The binding site on NEDD8, a ubiquitin-like protein, posed a problem of mixed chemistry. Exposed leucines, isoleucines and a valine offered greasy surface to bury, but they lay among arginines, a lysine and the flexible C-terminal tail. A binder had to cover the nonpolar surface without stranding the charged and polar groups around it.

Target sequence: MLIKVKTLTGKEIEIDIEPTDKVERIKERVEEKEGIPPQQQRLIYSGKQMNDEKTAADYKIQGGSVLHLVLALRGGGGLGR

Starting antibody Fv: VH: QVQLVQSGAEVKKPGSSVKVSCKASGGSLSKSMISWVRQAPGQGLEWMGWIIPTFGATNYAQKFQGRVIITADESSNTAYMELNSLKSEDTAVYYCAKDILDLIPKYNQPTFLALDIWGQGTMVTVSS VL: DIVLTQTPLSLPVSLGDQASISCRSSQSLLGSDGYNNLHWYLQKPGQSPKLLIYKTSKRESGVPDRFSGSGSGTDFTLKISRVEAEDLGVYFCSQFDLDPPLTFGAGTKLELK

Computed backbone of the complex, before any changes:
Amino acid sequence: MLIKVKTLTGKEIEIDIEPTDKVERIKERVEEKEGIPPQQQRLIYSGKQMNDEKTAADYKIQGGSVLHLVLALRGGGGLGR
Amino acid sequence: QVQLVQSGAEVKKPGSSVKVSCKASGGSLSKSMISWVRQAPGQGLEWMGWIIPTFGATNYAQKFQGRVIITADESSNTAYMELNSLKSEDTAVYYCAKDILDLIPKYNQPTFLALDIWGQGTMVTVSS
Amino acid sequence: DIVLTQTPLSLPVSLGDQASISCRSSQSLLGSDGYNNLHWYLQKPGQSPKLLIYKTSKRESGVPDRFSGSGSGTDFTLKISRVEAEDLGVYFCSQFDLDPPLTFGAGTKLELK
């Protein structure tokens, strides 16, 4: 299914995912398109940050859904992911 | 320099509503998170909710869910907070505050850090 | 919700003293980026809060270097090496990392003896 990831600059990134894909896999798809490491990505859906270990289905994401991306100040701090 | 200028003080009766405006100058509300924070006389700070205008997204503190509406109007560069069904305990100074972003140059994307720019506050007095 | 507990609630000082304010969090504030999401604000009488320190130890632009923040996990400290008259007011700690709600400590009033 096709979804969009929207940044604070209004840039929209279209990615193809499956309902069984974990959020960490969604971040890898964004990296493939934008070069942003998954560890620096904060994905927001329904006003909350998404958990890497949950799936698209856990968040009830459907074709045409819009996820929001806010970057972290730096990628990965080396503690408990 | 971004500045946030809020609408003036209001005196309201219980059961009524108030809508406070927060106009930005010197910069756009786009790419920002705008929070509303209130302070009852002699008390601490209480977060009410935020809006991220670029995302069209809001989130409200549970205490205010169902009574607060936060909006933004891009054409006027103004955010609004409406609080309904006012009670005497809603007497407070209401602040808008903006998260000023550092740009991450490698990706040309801003990031949120902390509430950096605050409006001057709007006193709302609810009395019977 | 994350509860922030500030101590002391009132801190009387003489000008030129060192001052130290504690903020303790009910849970770790360590973010995935390795920064602790604890921020400090000063509110002078009749004024809006002003950001002093963000991400535990980063000074906001224009904040004098006599202000320093430290800590990790659940325990955080704001220090003022030499208190000046302009430093008087109420200090709030706050936590925020995109996930609502944003919460504040009860405040510490820095005042003259």

Every structure and every statement about binding here came from computation, with nothing measured. Residues are numbered sequentially along each chain, not by an antibody scheme. Binder residues are marked heavy-chain or light-chain, and target residues are attributed to NEDD8.

## Round 1: heavy-chain T54I

In CDR-H2, heavy-chain T54 lay against NEDD8 L8 and made a hydrogen bond, involving backbone, with NEDD8 K6. The predicted effect of T54I was neutral, and the starting design stayed in place. Isoleucine only grazed NEDD8 L8 and the hydrogen bond was gone, so a greasier side chain had buried nothing new.

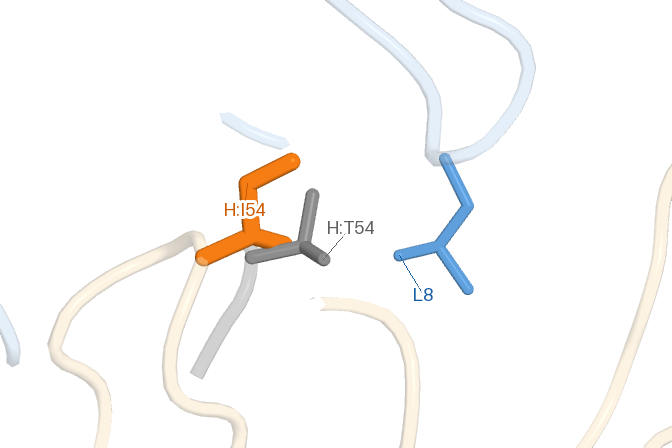
Heavy-chain T54I beside NEDD8 L8, with the old side chain gray, the new one orange and target residues blue, as in all close-ups. Throughout, dashed lines are the polar contacts of just the one model drawn; the text counts only contacts that most of the models share.

## Round 2: light-chain D99A

Light-chain D99, in CDR-L3, hydrogen-bonded to the backbone of NEDD8 Q49. Replacing it with alanine had no appreciable predicted effect and was not kept. The alanine rested against NEDD8 R42 instead. An exposed hydrogen bond competes with water, which may be why this one was easily traded.

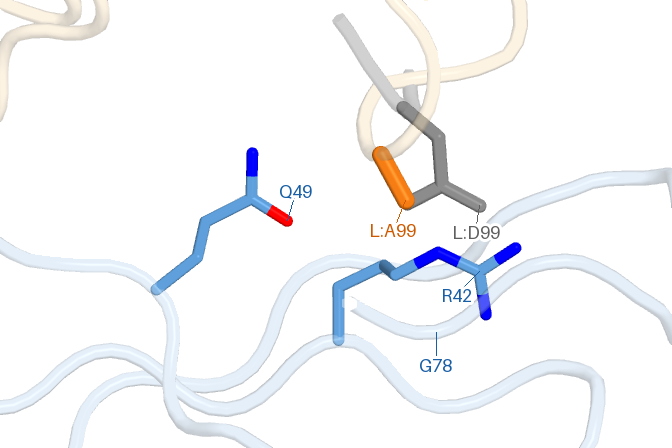
Light-chain D99A near NEDD8 R42, Q49 and G78.

## Round 3: heavy-chain F112G + light-chain P100F

Heavy-chain F112, in CDR-H3, covered NEDD8 L8 and V70, while light-chain P100, in CDR-L3, just reached NEDD8 G47. The predicted effect of the pair was strongly negative, and it was discarded. The variant could not be placed reliably on the target. Glycine probably left a hydrophobic gap, and exchanging proline for a bulky ring may have disturbed CDR-L3, but the two causes could not be separated.

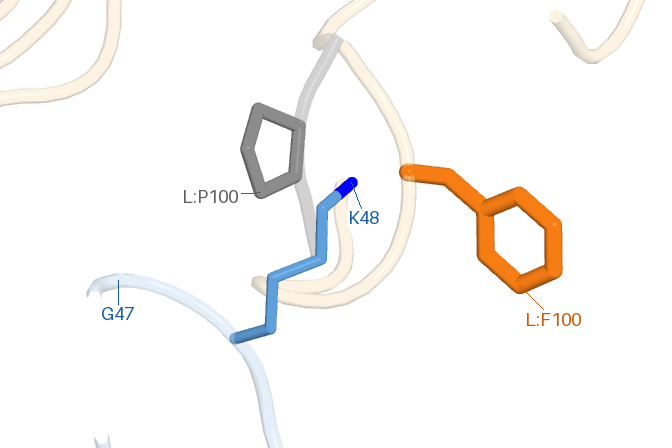
Light-chain P100F laid onto the earlier pose, near NEDD8 G47 and K48.

## Round 4: light-chain N36S + L98F

Light-chain N36, in CDR-L1, had no consistent target contact, whereas light-chain L98, in CDR-L3, sat against NEDD8 R42, I44 and V70. Together the mutations had a positive predicted effect, giving a new best design so far.

The serine also stayed clear of the target. The phenylalanine kept NEDD8 R42 and V70 but not I44. Next door, light-chain D97 gave up its salt bridge with NEDD8 R42 and gained a hydrogen bond to the backbone of NEDD8 R74. An aromatic face can suit a spot between an arginine and a valine, although neither mutation was tested alone.

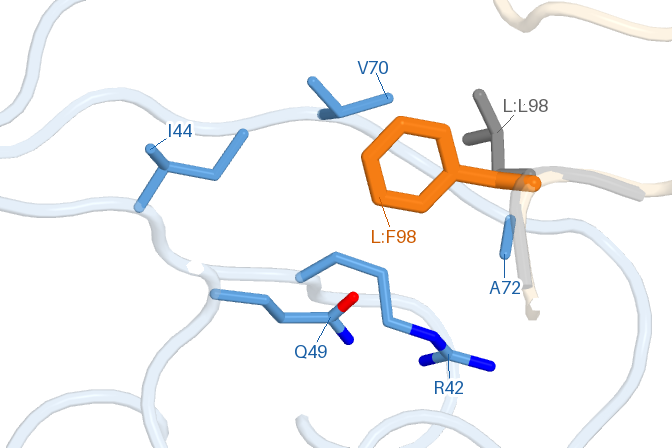
Light-chain L98F among NEDD8 R42, I44, Q49, V70 and A72.

## Round 5: heavy-chain F55I

The ring of heavy-chain F55, in CDR-H2, spanned NEDD8 T7, L8, H68 and V70. Isoleucine proved neutral in the prediction and was not adopted. It contacted NEDD8 I44 and H68, while heavy-chain T58 gained a hydrogen bond to NEDD8 K48 and heavy-chain K31 left NEDD8 L8. The loop apparently could settle on another part of the hydrophobic face without needing an aromatic ring.

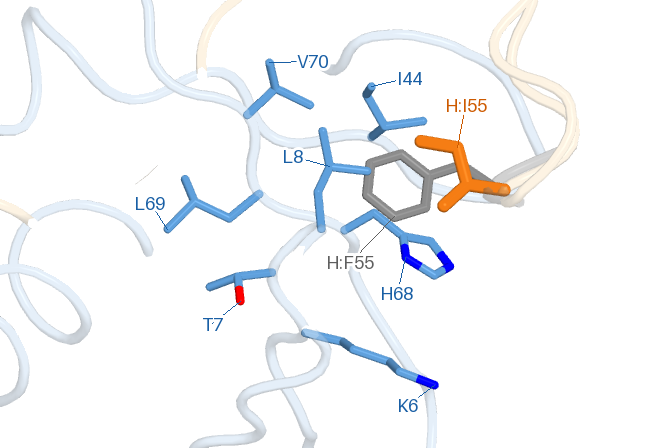
Heavy-chain F55I with NEDD8 T7, L8, I44, H68 and V70.

## Round 6: heavy-chain Y107K + P110E

Both positions lay in CDR-H3, with heavy-chain Y107 against NEDD8 I36 and L71, and heavy-chain P110 against NEDD8 L8 and T9. A large negative effect was predicted, so the best design so far stood. No dependable binding arrangement emerged. Each mutation put a charge onto largely nonpolar surface, where shedding water is costly, and either or both could have been responsible.

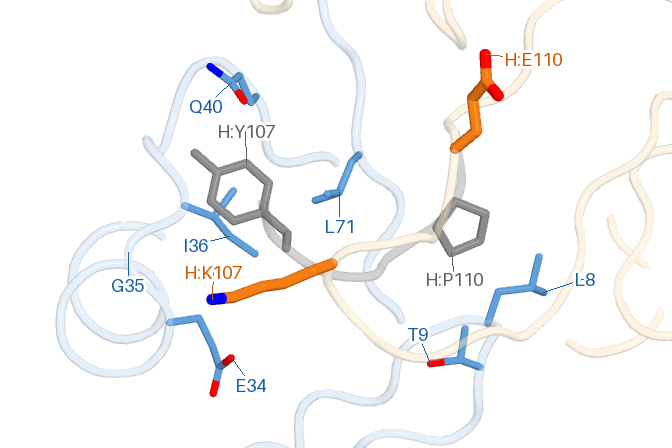
Heavy-chain Y107K + P110E laid onto the earlier pose, near NEDD8 L8, T9, I36 and L71.

## Round 7: heavy-chain D99N

Heavy-chain D99, at the base of CDR-H3, made no lasting contact with NEDD8. The predicted effect of asparagine was positive, and the mutation was carried forward. The new residue made no lasting contact either, so the contacts did not explain the gain. Removing a charge while keeping nearly the same shape may have helped the loop adopt its bound conformation.

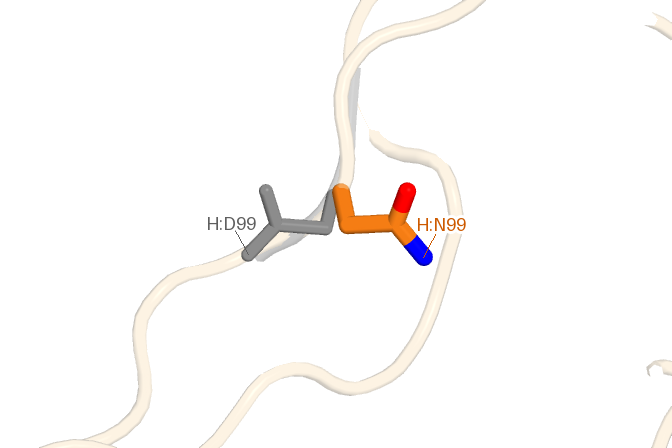
Heavy-chain D99N, with no target residue close enough to be drawn.

## Round 8: heavy-chain G56N + Y107V

Heavy-chain G56, in CDR-H2, skimmed NEDD8 G47. Heavy-chain Y107 now covered NEDD8 I36, P37 and L71 and hydrogen-bonded to NEDD8 Q40. This pair was dropped after a negative predicted effect.

The asparagine remained marginal at NEDD8 G47, while the valine retained only NEDD8 I36, and heavy-chain L101 lost touch with NEDD8 L8. Valine was probably too short to span the surface that tyrosine had covered.

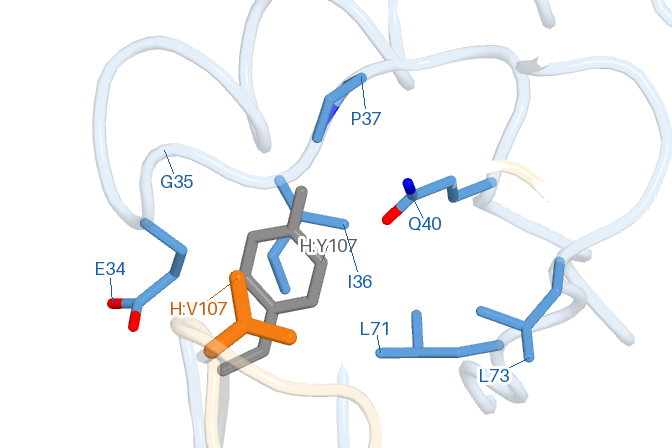
Heavy-chain Y107V facing NEDD8 I36, P37, Q40 and L71.

## Round 9: heavy-chain T54I

This mutation came up again, in a design where heavy-chain T54 had no stable target contact. The predicted effect was again negligible, and threonine was retained. Isoleucine brushed NEDD8 L8, and heavy-chain Y107 lost its hydrogen bond to NEDD8 Q40. Position 54 seemed too peripheral to profit from the added hydrophobicity.

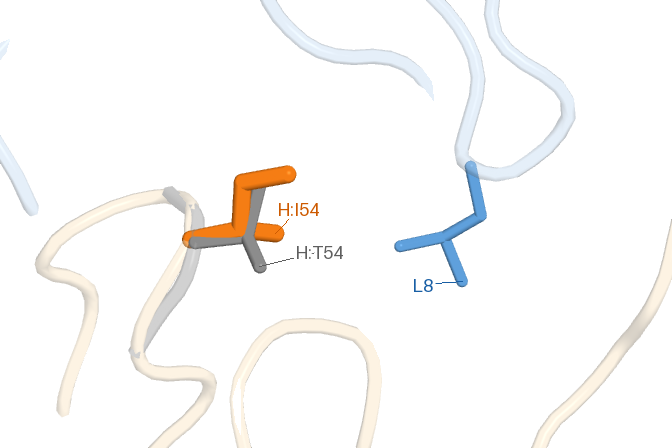
Heavy-chain T54I next to NEDD8 L8.

## Round 10: heavy-chain Q109A + light-chain N37S

Heavy-chain Q109, in CDR-H3, hydrogen-bonded to NEDD8 T7 and T9 and leaned on T7 and L71. Light-chain N37, in CDR-L1, had no regular partner on the target. The prediction showed a positive effect, and this variant became the best design so far.

The alanine kept only NEDD8 L71, and the serine formed a hydrogen bond to NEDD8 R74. Heavy-chain T54 gained contact with NEDD8 L8, as did heavy-chain L101 with NEDD8 T9. A backbone hydrogen bond to NEDD8 G47 passed from heavy-chain T58 to F55, while heavy-chain A57 left NEDD8 I44 and heavy-chain P110 left NEDD8 L8. The smaller side chains may have let the loops reseat, outweighing the glutamine's lost bonds, but the credit belonged to the pair.

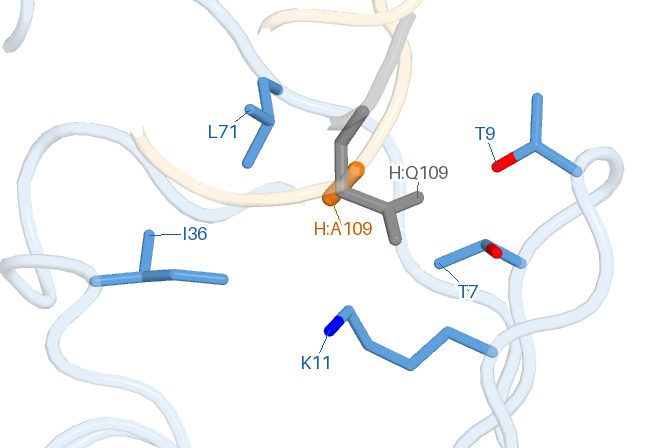
Heavy-chain Q109A near NEDD8 T7, T9, K11, I36 and L71.

## Round 11: heavy-chain L101N + light-chain Q95Y

Heavy-chain L101, in CDR-H3, rested on NEDD8 L8 and T9, and light-chain Q95, in CDR-L3, hydrogen-bonded to NEDD8 R74. The predicted effect was sharply negative, and neither mutation was kept.

The asparagine no longer held the target, and the tyrosine lay against NEDD8 R74 without the hydrogen bond. Light-chain Q27 and S28 picked up bonds to that arginine, but heavy-chain L103 left NEDD8 T9 and heavy-chain F55 lost its bond to NEDD8 G47. The new polar contacts probably could not repay the lost nonpolar cover, though crowding by tyrosine may also have mattered.

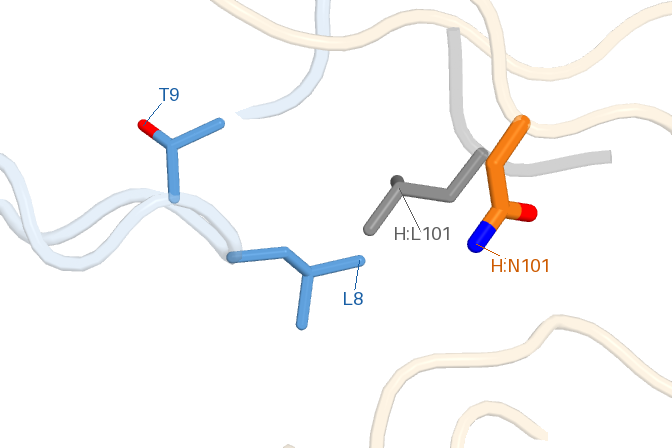
Heavy-chain L101N beside NEDD8 L8 and T9.

## Round 12: heavy-chain P110V + light-chain G31L

Heavy-chain P110 now met NEDD8 T7 and T9 and shared a backbone hydrogen bond with NEDD8 L71. Light-chain G31, in CDR-L1, lightly touched NEDD8 L73 and R74. The pair came out neutral in predicted effect and was set aside.

Valine preserved the backbone bond and shifted to NEDD8 L8, while leucine made fuller contact with NEDD8 L73 and R74. Heavy-chain N108 gained bonds to NEDD8 T7 and T9, but heavy-chain L101 lost NEDD8 L8 and T9, and heavy-chain F55 lost its bond to NEDD8 G47. Gains and losses apparently cancelled.

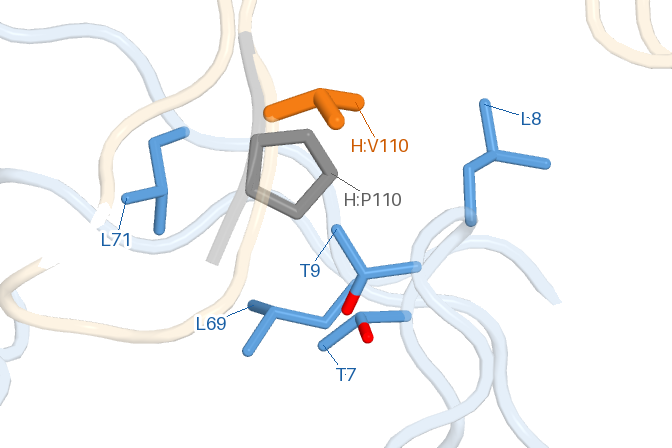
Heavy-chain P110V among NEDD8 T7, L8, T9, L69 and L71.

## Round 13: heavy-chain A109S

Heavy-chain A109 contacted NEDD8 L71. Adding a hydroxyl had essentially no predicted effect, so alanine stayed. Serine kept that contact and hydrogen-bonded to NEDD8 K11, as did heavy-chain Y107 through a backbone interaction. Against this, heavy-chain L101 left NEDD8 T9 and heavy-chain F55 lost its bond to NEDD8 G47. Either small residue seemed to fit.

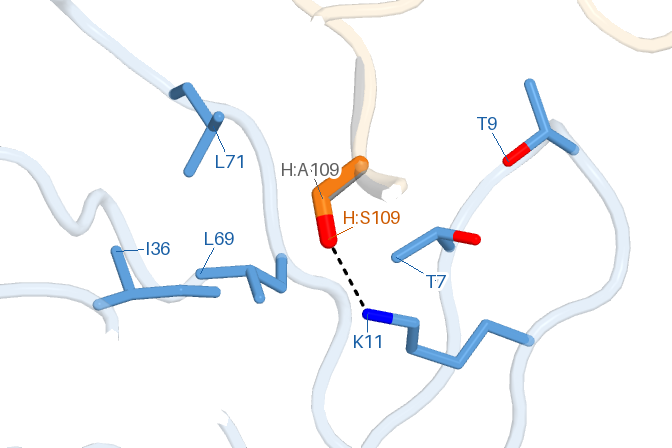
Heavy-chain A109S near NEDD8 T7, T9, K11 and L71.

## Round 14: heavy-chain G56N

Heavy-chain G56, still at the fringe of NEDD8 G47, was this time mutated alone. The predicted effect was neutral, and glycine was kept. Asparagine came no closer, and heavy-chain F55 lost its backbone bond to NEDD8 G47. This tolerance pointed to heavy-chain Y107V as the likelier cause of the decline in round 8, although the background had since changed.

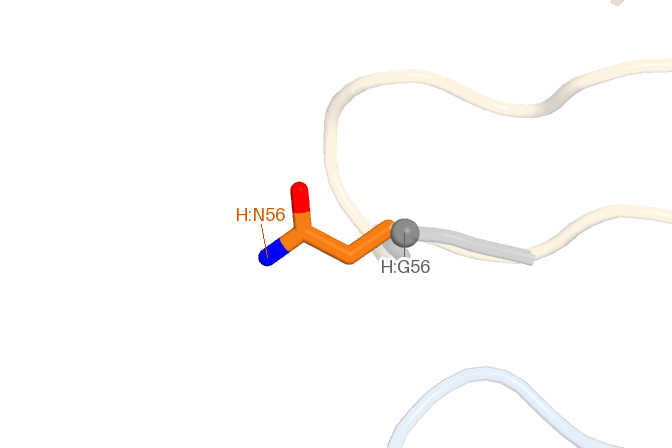
Heavy-chain G56N, with no target residue near enough to appear.

## Round 15: heavy-chain P110L + light-chain F98H

Heavy-chain P110 lay on NEDD8 T7 and T9 with its backbone bond to NEDD8 L71, and light-chain F98 lay on NEDD8 R42 and V70. The variant was rejected, with a strongly negative predicted effect.

Leucine kept the backbone bond and touched NEDD8 L8 and T9. Histidine kept both of phenylalanine's partners and added a hydrogen bond to NEDD8 Q49. However, heavy-chain T54 and L101 both lost NEDD8 L8. Since valine had been tolerated at heavy-chain position 110, proline itself seemed dispensable. The bulkier leucine may have displaced its neighbours, or the more polar histidine may have suited NEDD8 V70 poorly.

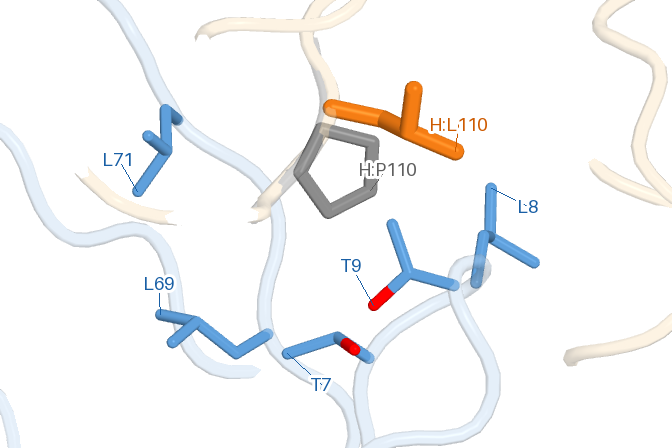
Heavy-chain P110L with NEDD8 T7, L8, T9, L69 and L71.

## Round 16: heavy-chain Y107F + F112Y

These mutations removed a hydroxyl from one ring and added one to another. Heavy-chain Y107 stretched across NEDD8 G35, I36, P37, L71 and L73, and heavy-chain F112 covered NEDD8 L8 and V70. The predicted effect was negative and large, leaving the best design so far unchanged.

The new phenylalanine lost NEDD8 P37 and L73, while the new tyrosine kept the old partners. Heavy-chain L101 left NEDD8 T9, and heavy-chain N108 lost its bond to NEDD8 K11. These shifts only partly explained so large a drop. Burying an unpaired hydroxyl at heavy-chain position 112 was one plausible cost, and shortened reach at 107 another.

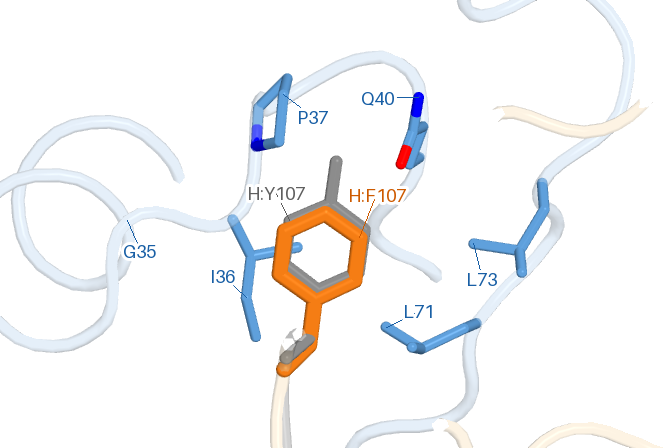
Heavy-chain Y107F facing NEDD8 G35, I36, P37, Q40, L71 and L73.

## Round 17: light-chain L29A + S32H

In CDR-L1, light-chain L29 flanked NEDD8 R74, and light-chain S32 hydrogen-bonded to NEDD8 Q40 and, backbone to backbone, to NEDD8 L73. No meaningful effect was predicted, and the pair was not carried forward.

Alanine scarcely reached NEDD8 R74, and light-chain S37 and Q95 lost their bonds to it, while light-chain I2 moved into contact. Histidine rested against NEDD8 Q40 and preserved the backbone bond. The flexible tail seemed able to accept more than one arrangement.

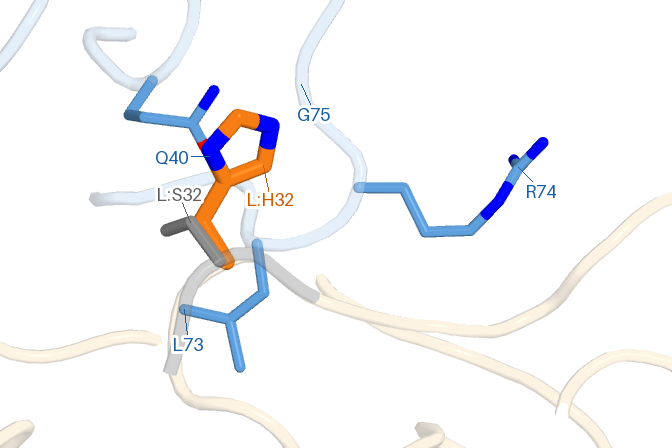
Light-chain S32H near NEDD8 Q40, L73, R74 and G75.

## The resulting design

The overall best was the design from round 10, carrying heavy-chain D99N + Q109A and light-chain N36S + N37S + L98F. Its predicted improvement over the start was large, and its interface was modelled with confidence.

Final sequences: VH: QVQLVQSGAEVKKPGSSVKVSCKASGGSLSKSMISWVRQAPGQGLEWMGWIIPTFGATNYAQKFQGRVIITADESSNTAYMELNSLKSEDTAVYYCAKNILDLIPKYNAPTFLALDIWGQGTMVTVSS VL: DIVLTQTPLSLPVSLGDQASISCRSSQSLLGSDGYSSLHWYLQKPGQSPKLLIYKTSKRESGVPDRFSGSGSGTDFTLKISRVEAEDLGVYFCSQFDFDPPLTFGAGTKLELK

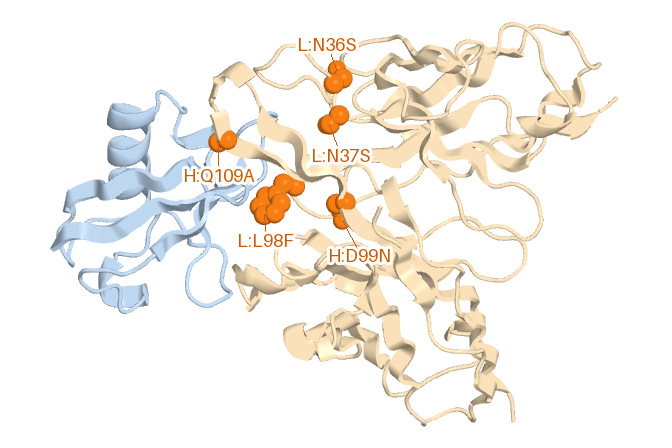
The whole final complex, with NEDD8 pale blue, the binder pale orange and side chains that differ from the start as orange spheres.

## What NEDD8 asked of a binder

The predictions favored nonpolar cover over NEDD8 L8 and V70, supplied by phenylalanine at heavy-chain 112, leucine at heavy-chain 101 and phenylalanine or isoleucine at heavy-chain 55. Phenylalanine at light-chain 98 joined NEDD8 V70 to R42. Around NEDD8 I36, P37 and L71, they favored the long ring of heavy-chain Y107, with alanine or serine at heavy-chain 109 and a compact proline or valine at 110.

On the basic edge, light-chain S37, Q95 and D97 held NEDD8 R74, and light-chain D99 paired with NEDD8 R42, although such polar contacts often proved exchangeable. Away from the target, asparagine was favored over aspartate at heavy-chain 99.

The predictions disfavored variants that shrank heavy-chain 107 or 112, put charges at heavy-chain 107 and 110, or made heavy-chain 101, heavy-chain 112 or light-chain 98 more polar. All of these came from paired mutations, so blame for any single residue remained an inference. Extra hydrogen bonds did not rescue variants that also gave up hydrophobic contact and fared poorly, and they were no reason by themselves to expect tighter binding.